Mutating an antibody Fv against a FeoA family protein

The antibody Fv covered a patch on a FeoA family protein from Ezakiella, where a strand runs into a loop bearing proline and leucine, beside a short helix rich in charged side chains. All structures were predicted, and every statement about binding rests on a computed assessment of those interfaces rather than on measurement.

Target sequence: MRTIEDLKINETATVKKLHGDTAVKKHIMDMGITKGTDVTLVKVAPLGDPMELRVRGYELSIRAAEAKKIEIE

Starting Fv: VH: QVQLQQSGAEVKKPGESLKISCEASGYTFTDHFIGWVRQMPGKGLEWMGIIDPEYNDPRYSPPFQGQVTITADRSITTAYLEWSSLKASDTAMYYCARVVYTEDEFAYDPWGQGTLVTVSS VL: DIQMTQSPDSLAVSLGERATINCESSQTLLYSADNKNVLAWYQQKPGQPPKLLISWASNRASGVPDRFSGSGSGTSFTLTISSLQAEDVAVYYCQQLLGKPLTFGQGTRLEIK

Heavy- and light-chain residues carry the prefixes H: and L:, while target residues have none. Numbering is sequential along each chain and follows no antibody scheme. Initially, CDR-H2 faced Arg63 through Lys68, while CDR-H3, CDR-L1 and CDR-L3 surrounded Pro46 and Leu47.

Trial 1 combined H:Y101Q and L:L102I, and computed binding went up. In CDR-H3, the tyrosine had rested on Pro46, whereas glutamine only grazed the loop. Isoleucine kept leucine's contact with Leu47. Meanwhile, L:Tyr31 gained a hydrogen bond to the Val44 backbone and L:Ala33 reached Lys43, suggesting that CDR-L1 had settled closer. This design became the running best.

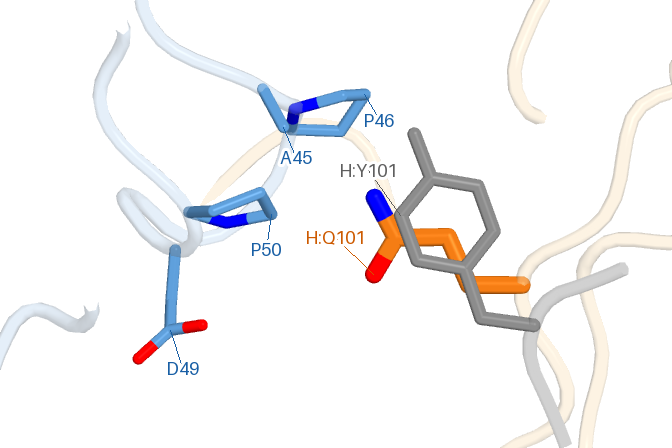
H:Y101Q near Ala45, Pro46, Asp49 and Pro50, with the old side chain gray, the new one orange and target residues blue. These views use one predicted model apiece and draw its polar contacts as dashes; the description keeps to bonds found in a majority of the models.

Trial 2, with H:Y55K and H:Q101L, scored far below the running best. H:Tyr55 had lain against Arg63, Ala65 and Glu66, hydrogen-bonding to the last. The variant could not be placed reliably, so its contacts offered no explanation, although lysine lacks the flat face that made this packing possible.

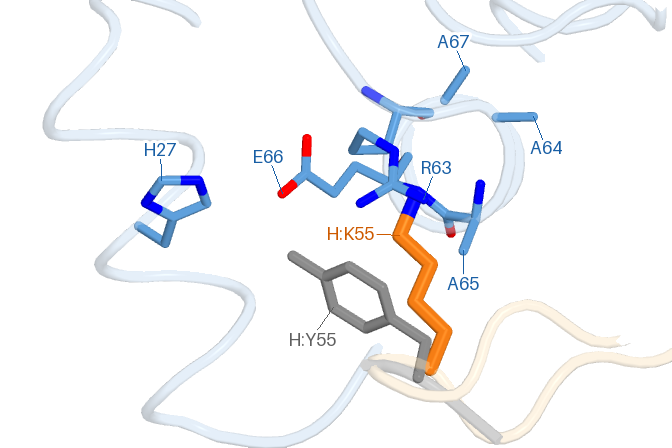
H:Y55K, overlaid on the earlier pose, near Arg63, Ala65 and Glu66.

In trial 3, H:D57E and L:I102L lowered predicted affinity. The longer acid in CDR-H2 kept the salt bridge to Lys68 and added one to Lys69, and leucine still touched Leu47, but L:Ala33 lost Lys43. The extra ion pair was not enough, perhaps because exposed charges are already well solvated.

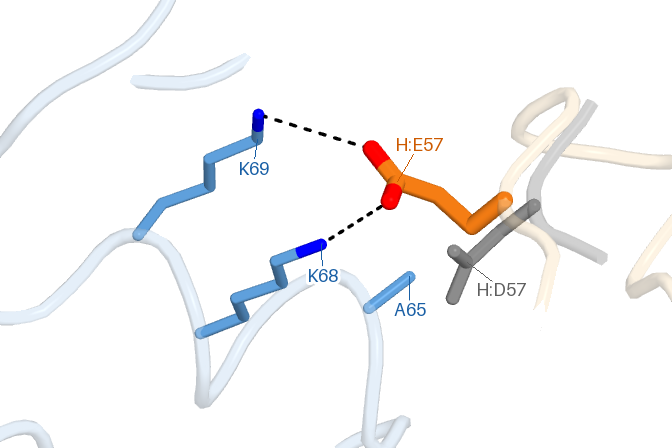
H:D57E beside Ala65, Lys68 and Lys69.

Trial 4 introduced H:E54L, H:D57Y and L:A33Y, and outperformed the running best in silico. Leucine packed against Arg63 where glutamate had formed a salt bridge. H:Tyr57 exchanged the Lys68 bridge for packing on Ala64, Ala65 and Lys68 and a hydrogen bond to Glu5, while H:Arg59 switched from Glu5 to Asp49. L:Tyr33 lay against Lys43. Arginine and lysine have long hydrocarbon stems, and covering them may have helped. All three mutations were carried forward.

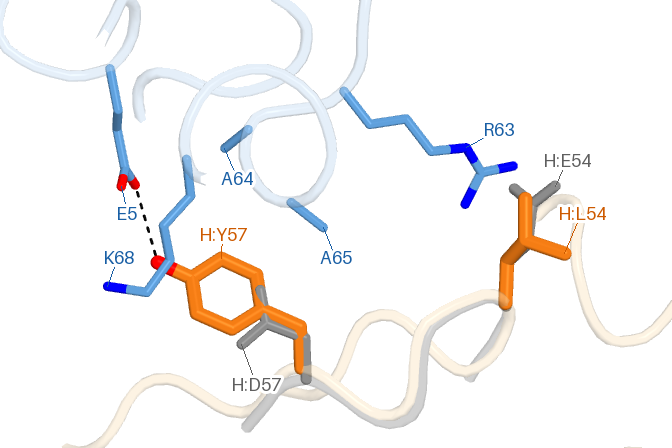
H:D57Y and H:E54L with Glu5, Arg63, Ala64, Ala65 and Lys68.

With L:Y31W and L:Y33A in trial 5, computed binding went down. Tryptophan preserved the tyrosine's contacts from Val44 to Pro46, alanine still touched Lys43, and L:Asp34 gained a bridge to that lysine. The contacts did not explain the decline, though alanine offers much less surface than tyrosine.

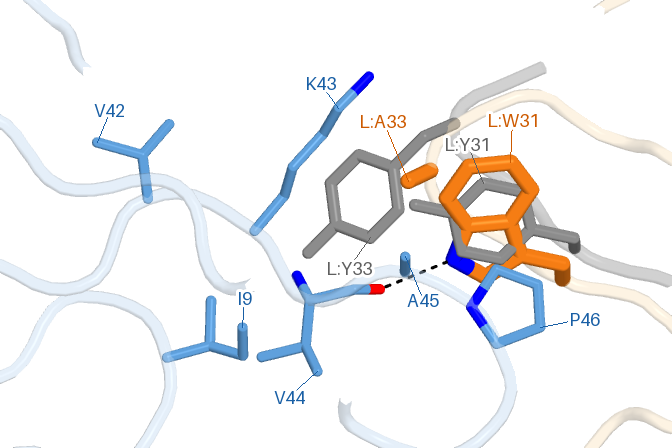
L:Y31W and L:Y33A along Lys43, Val44, Ala45 and Pro46.

Trial 6 made H:D31W, H:Y55A and L:Y33F, and predicted affinity decreased sharply. Tryptophan, like the aspartate before it, only brushed Arg63, and phenylalanine kept Lys43 while reaching Ile9. H:Ala55, however, retained just a faint contact with Ala65, and H:Tyr57 lost its bond to Glu5. Removing the ring at H:55 was the likeliest cause.

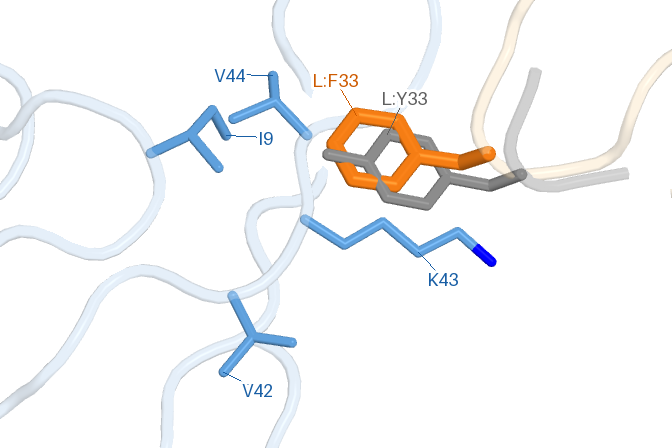
L:Y33F near Ile9 and Lys43.

The trial 7 variant, carrying H:Y57F, L:Y31H and L:V38F, underperformed badly in silico. H:Phe57 kept its packing but had no hydroxyl for Glu5, and L:Phe38 touched Pro46 as valine had. The smaller, more polar L:His31 made none of the tyrosine's contacts, and L:Leu98 and L:Lys100 lost their hydrogen bonds to the Leu47 backbone. The light chain's hold on the loop had apparently loosened.

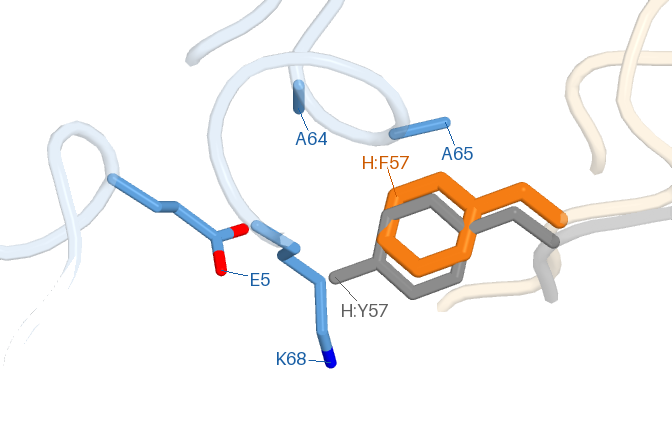
H:Y57F with Glu5, Ala64, Ala65 and Lys68.

Trial 8 paired H:Y57F with L:L98Y and scored below the running best. The Glu5 bond again disappeared, while position L:98 kept its backbone bond to Leu47, which needs no particular side chain. Either the missing hydroxyl or the added bulk in CDR-L3 could have been responsible.

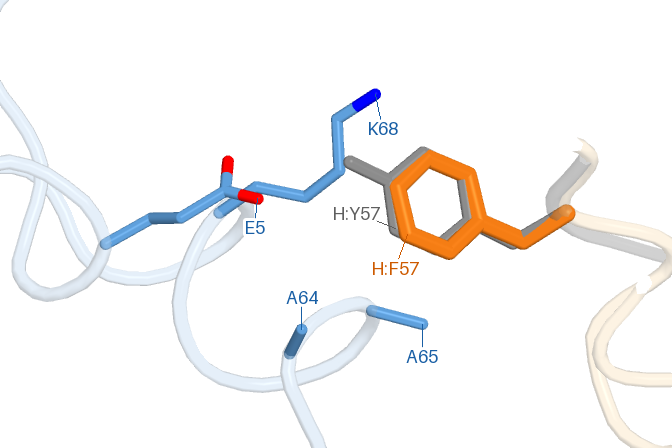
H:Y57F facing Glu5, Ala65 and Lys68.

After H:D52Y and H:Y55D in trial 9, computed binding went down steeply. No dependable pose emerged. The mutations removed an aspartate that had bridged to Arg63 and replaced the neighboring tyrosine with an acid, which might have been repelled by Glu66.

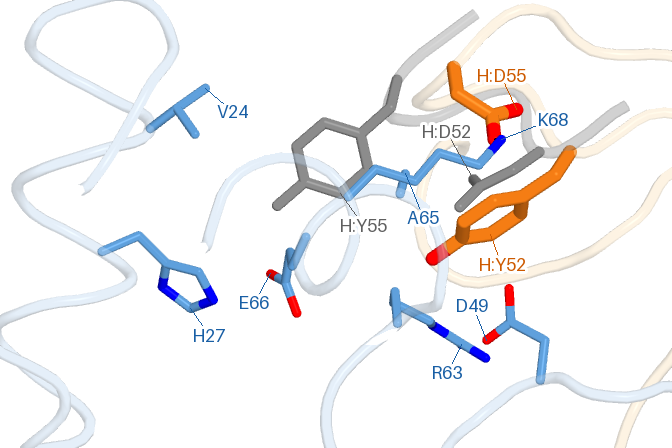
H:Y55D and H:D52Y near Asp49, Arg63, Ala65 and Glu66.

For trial 10, with H:Y57D and L:Y31W, predicted affinity was lower. Aspartate regained the Lys68 bridge but gave up Glu5 and Ala64, and H:Arg59 swung from Asp49 back toward Glu5, close to the like charge of Lys68. Tryptophan kept the Val44 hydrogen bond but no longer packed on that residue, hinting at a poorer fit than tyrosine.

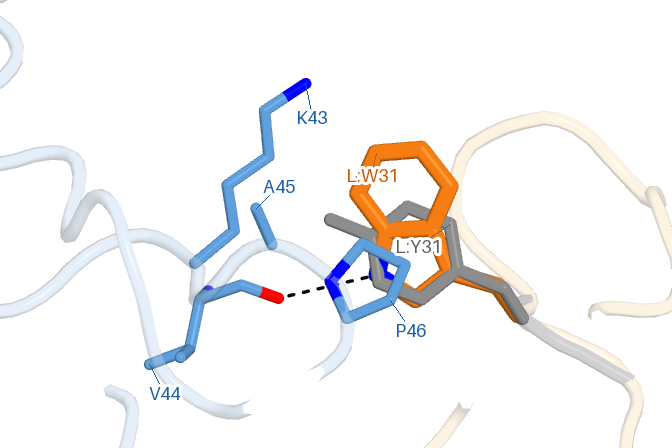
L:Y31W beside Val44, Ala45 and Pro46.

Trial 11 brought together H:F106L, H:Y108F and L:S32K, and predicted affinity increased. Leucine in CDR-H3 kept the phenylalanine's contact with Pro46 but not with Leu47, and L:Leu98 lost its backbone bond. Neither of the other positions touched the target steadily, before or after. The contacts left the gain unexplained, and the variant became the running best.

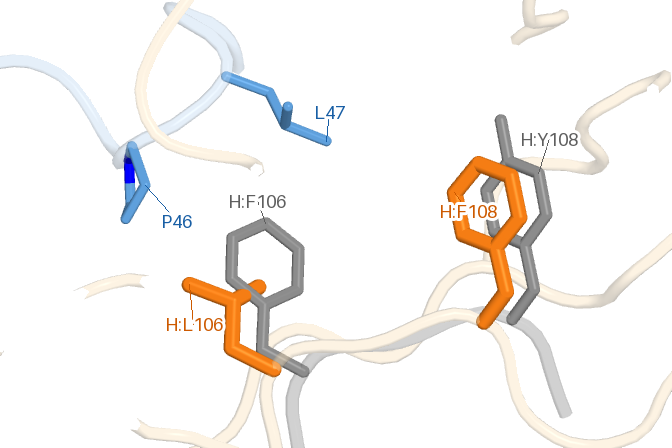
H:F106L and H:Y108F, shown with Pro46 and Leu47.

Trial 12 combined H:Y57D with L:Y33D and underperformed in silico. H:Asp57 again traded the ring's contacts for the Lys68 bridge, and H:Arg59 lost Asp49. L:Asp33 touched Lys43 without forming a salt bridge, so it probably bore the cost of a charge at the interface with little return.

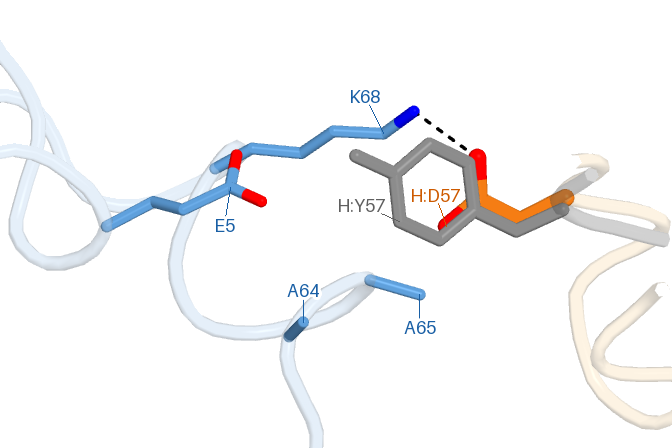
H:Y57D near Glu5, Ala65 and Lys68.

In trial 13, H:F33L and L:Y33D scored below the running best. In CDR-H1, phenylalanine had packed against Asp49, which leucine scarcely reached. L:Asp33 again made no bridge to Lys43. H:Gln101 gained a bond to the Pro46 backbone, but this apparently did not offset the loss of two rings.

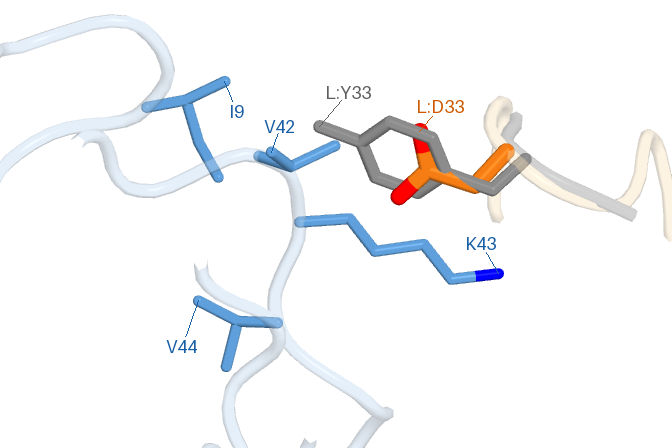
L:Y33D beside Lys43.

Trial 14, with H:Y57F and L:G99L, left predicted affinity about the same. The Glu5 bond was lost, and L:Leu99 grazed Leu47 where glycine had grazed Pro46. H:Gln101 and L:Leu98 gained bonds to the loop backbone, so either these compensated or the hydroxyl mattered little. The running best stayed in place.

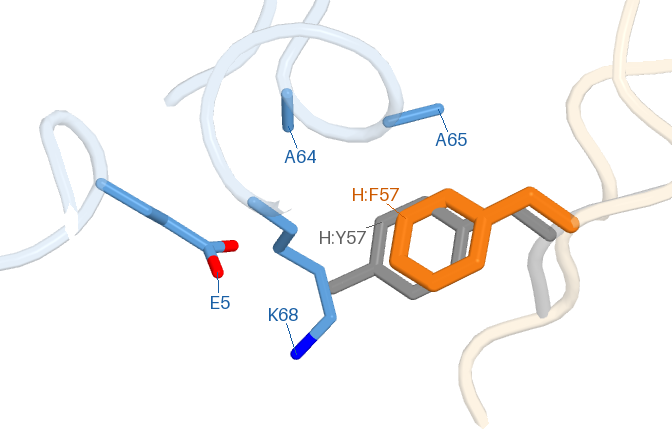
H:Y57F alongside Glu5, Ala64, Ala65 and Lys68.

With H:Y55R and L:K100Q in trial 15, predicted affinity was much lower. Glutamine preserved the lysine's hydrogen bond to the Leu47 backbone. Arginine touched Ala65 and formed a salt bridge to Glu66, but lost the tyrosine's packing on Arg63 and Glu66. Complementary charge seemed a poor substitute for the ring, particularly next to the positive Arg63.

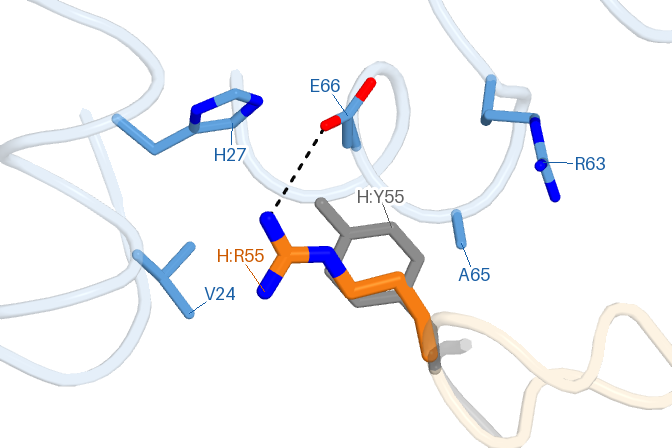
H:Y55R among Arg63, Ala65 and Glu66.

Trial 16 made H:Y57D, H:Q101Y and L:Y33A, and computed binding went down. In the running best, H:Gln101 packed on Leu47 and hydrogen-bonded to the Asp49 backbone. Tyrosine gave up both contacts to lie on Ala45, Pro46 and Pro50. H:Asp57 bridged to Lys68, and L:Ala33 offered Lys43 a smaller surface. The loop's exposed backbone may have suited an amide better, though the three effects could not be separated.

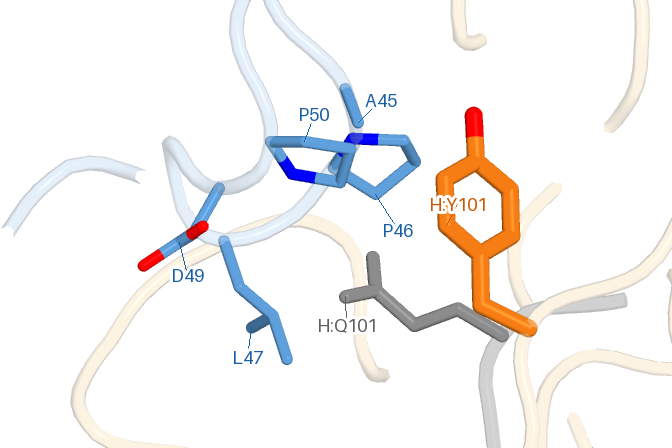
H:Q101Y with Ala45, Pro46, Leu47, Asp49 and Pro50.

Trial 17 paired H:Y57D with L:P101I and scored above the running best. Aspartate once more exchanged the ring's contacts for the Lys68 bridge. Neither proline nor isoleucine at L:101 touched the target steadily, yet the surrounding hydrogen bonds changed. L:Gly99 gained a backbone bond to Pro46, and H:Arg59 and H:Gln101 bonded to the Leu47 backbone, while L:Lys100 let go of it and H:Arg59 left Asp49. Since H:Y57D had otherwise appeared only in lower-scoring variants, removing the rigid proline may have let CDR-L3 fit better. Both mutations were kept.

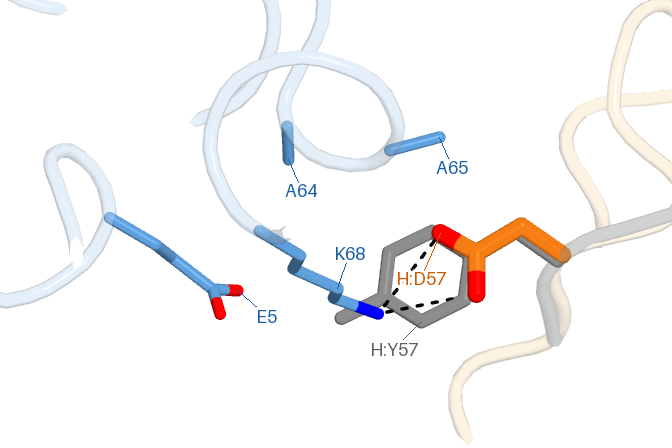
H:Y57D with Glu5, Ala64, Ala65 and Lys68.

This last variant was the best overall, with a confidently modelled interface and predicted affinity far higher than at the start. It carried H:E54L, H:Y101Q, H:F106L, H:Y108F, L:S32K, L:A33Y, L:P101I and L:L102I, with H:57 back at its original aspartate.

Final Fv: VH: QVQLQQSGAEVKKPGESLKISCEASGYTFTDHFIGWVRQMPGKGLEWMGIIDPLYNDPRYSPPFQGQVTITADRSITTAYLEWSSLKASDTAMYYCARVVQTEDELAFDPWGQGTLVTVSS VL: DIQMTQSPDSLAVSLGERATINCESSQTLLYKYDNKNVLAWYQQKPGQPPKLLISWASNRASGVPDRFSGSGSGTSFTLTISSLQAEDVAVYYCQQLLGKIITFGQGTRLEIK

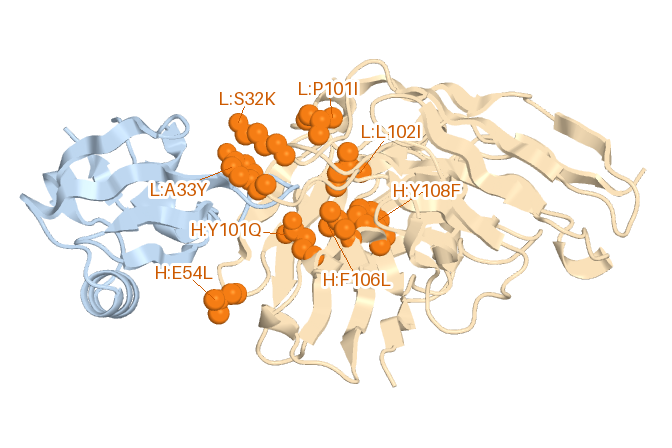
The final complex, with the target pale blue, the binder pale orange and side chains that differ from the start as orange spheres.

Against this target, the predictions favor a tyrosine at each of two sites: H:55 across Arg63, Ala65 and Glu66, and L:31 along Val44 to Pro46. Every variant replacing either scored lower, although always with other mutations present. Around Arg63, they favor the salt bridge from H:Asp52 and packing from H:Leu54, with rings at H:33 against Asp49 and L:33 against Lys43. Position H:57 accepted aspartate or an aromatic residue, depending on its companions.

The target's loop appears to want aliphatic side chains at L:38, H:106 and L:102 around Pro46 and Leu47, together with backbone hydrogen bonds from H:Arg59, H:Gln101 and L:Gly99. The predictions argue against charged or small residues at H:55, histidine or tryptophan at L:31, aspartate or alanine at L:33, and assuming that an added salt bridge will repay lost packing.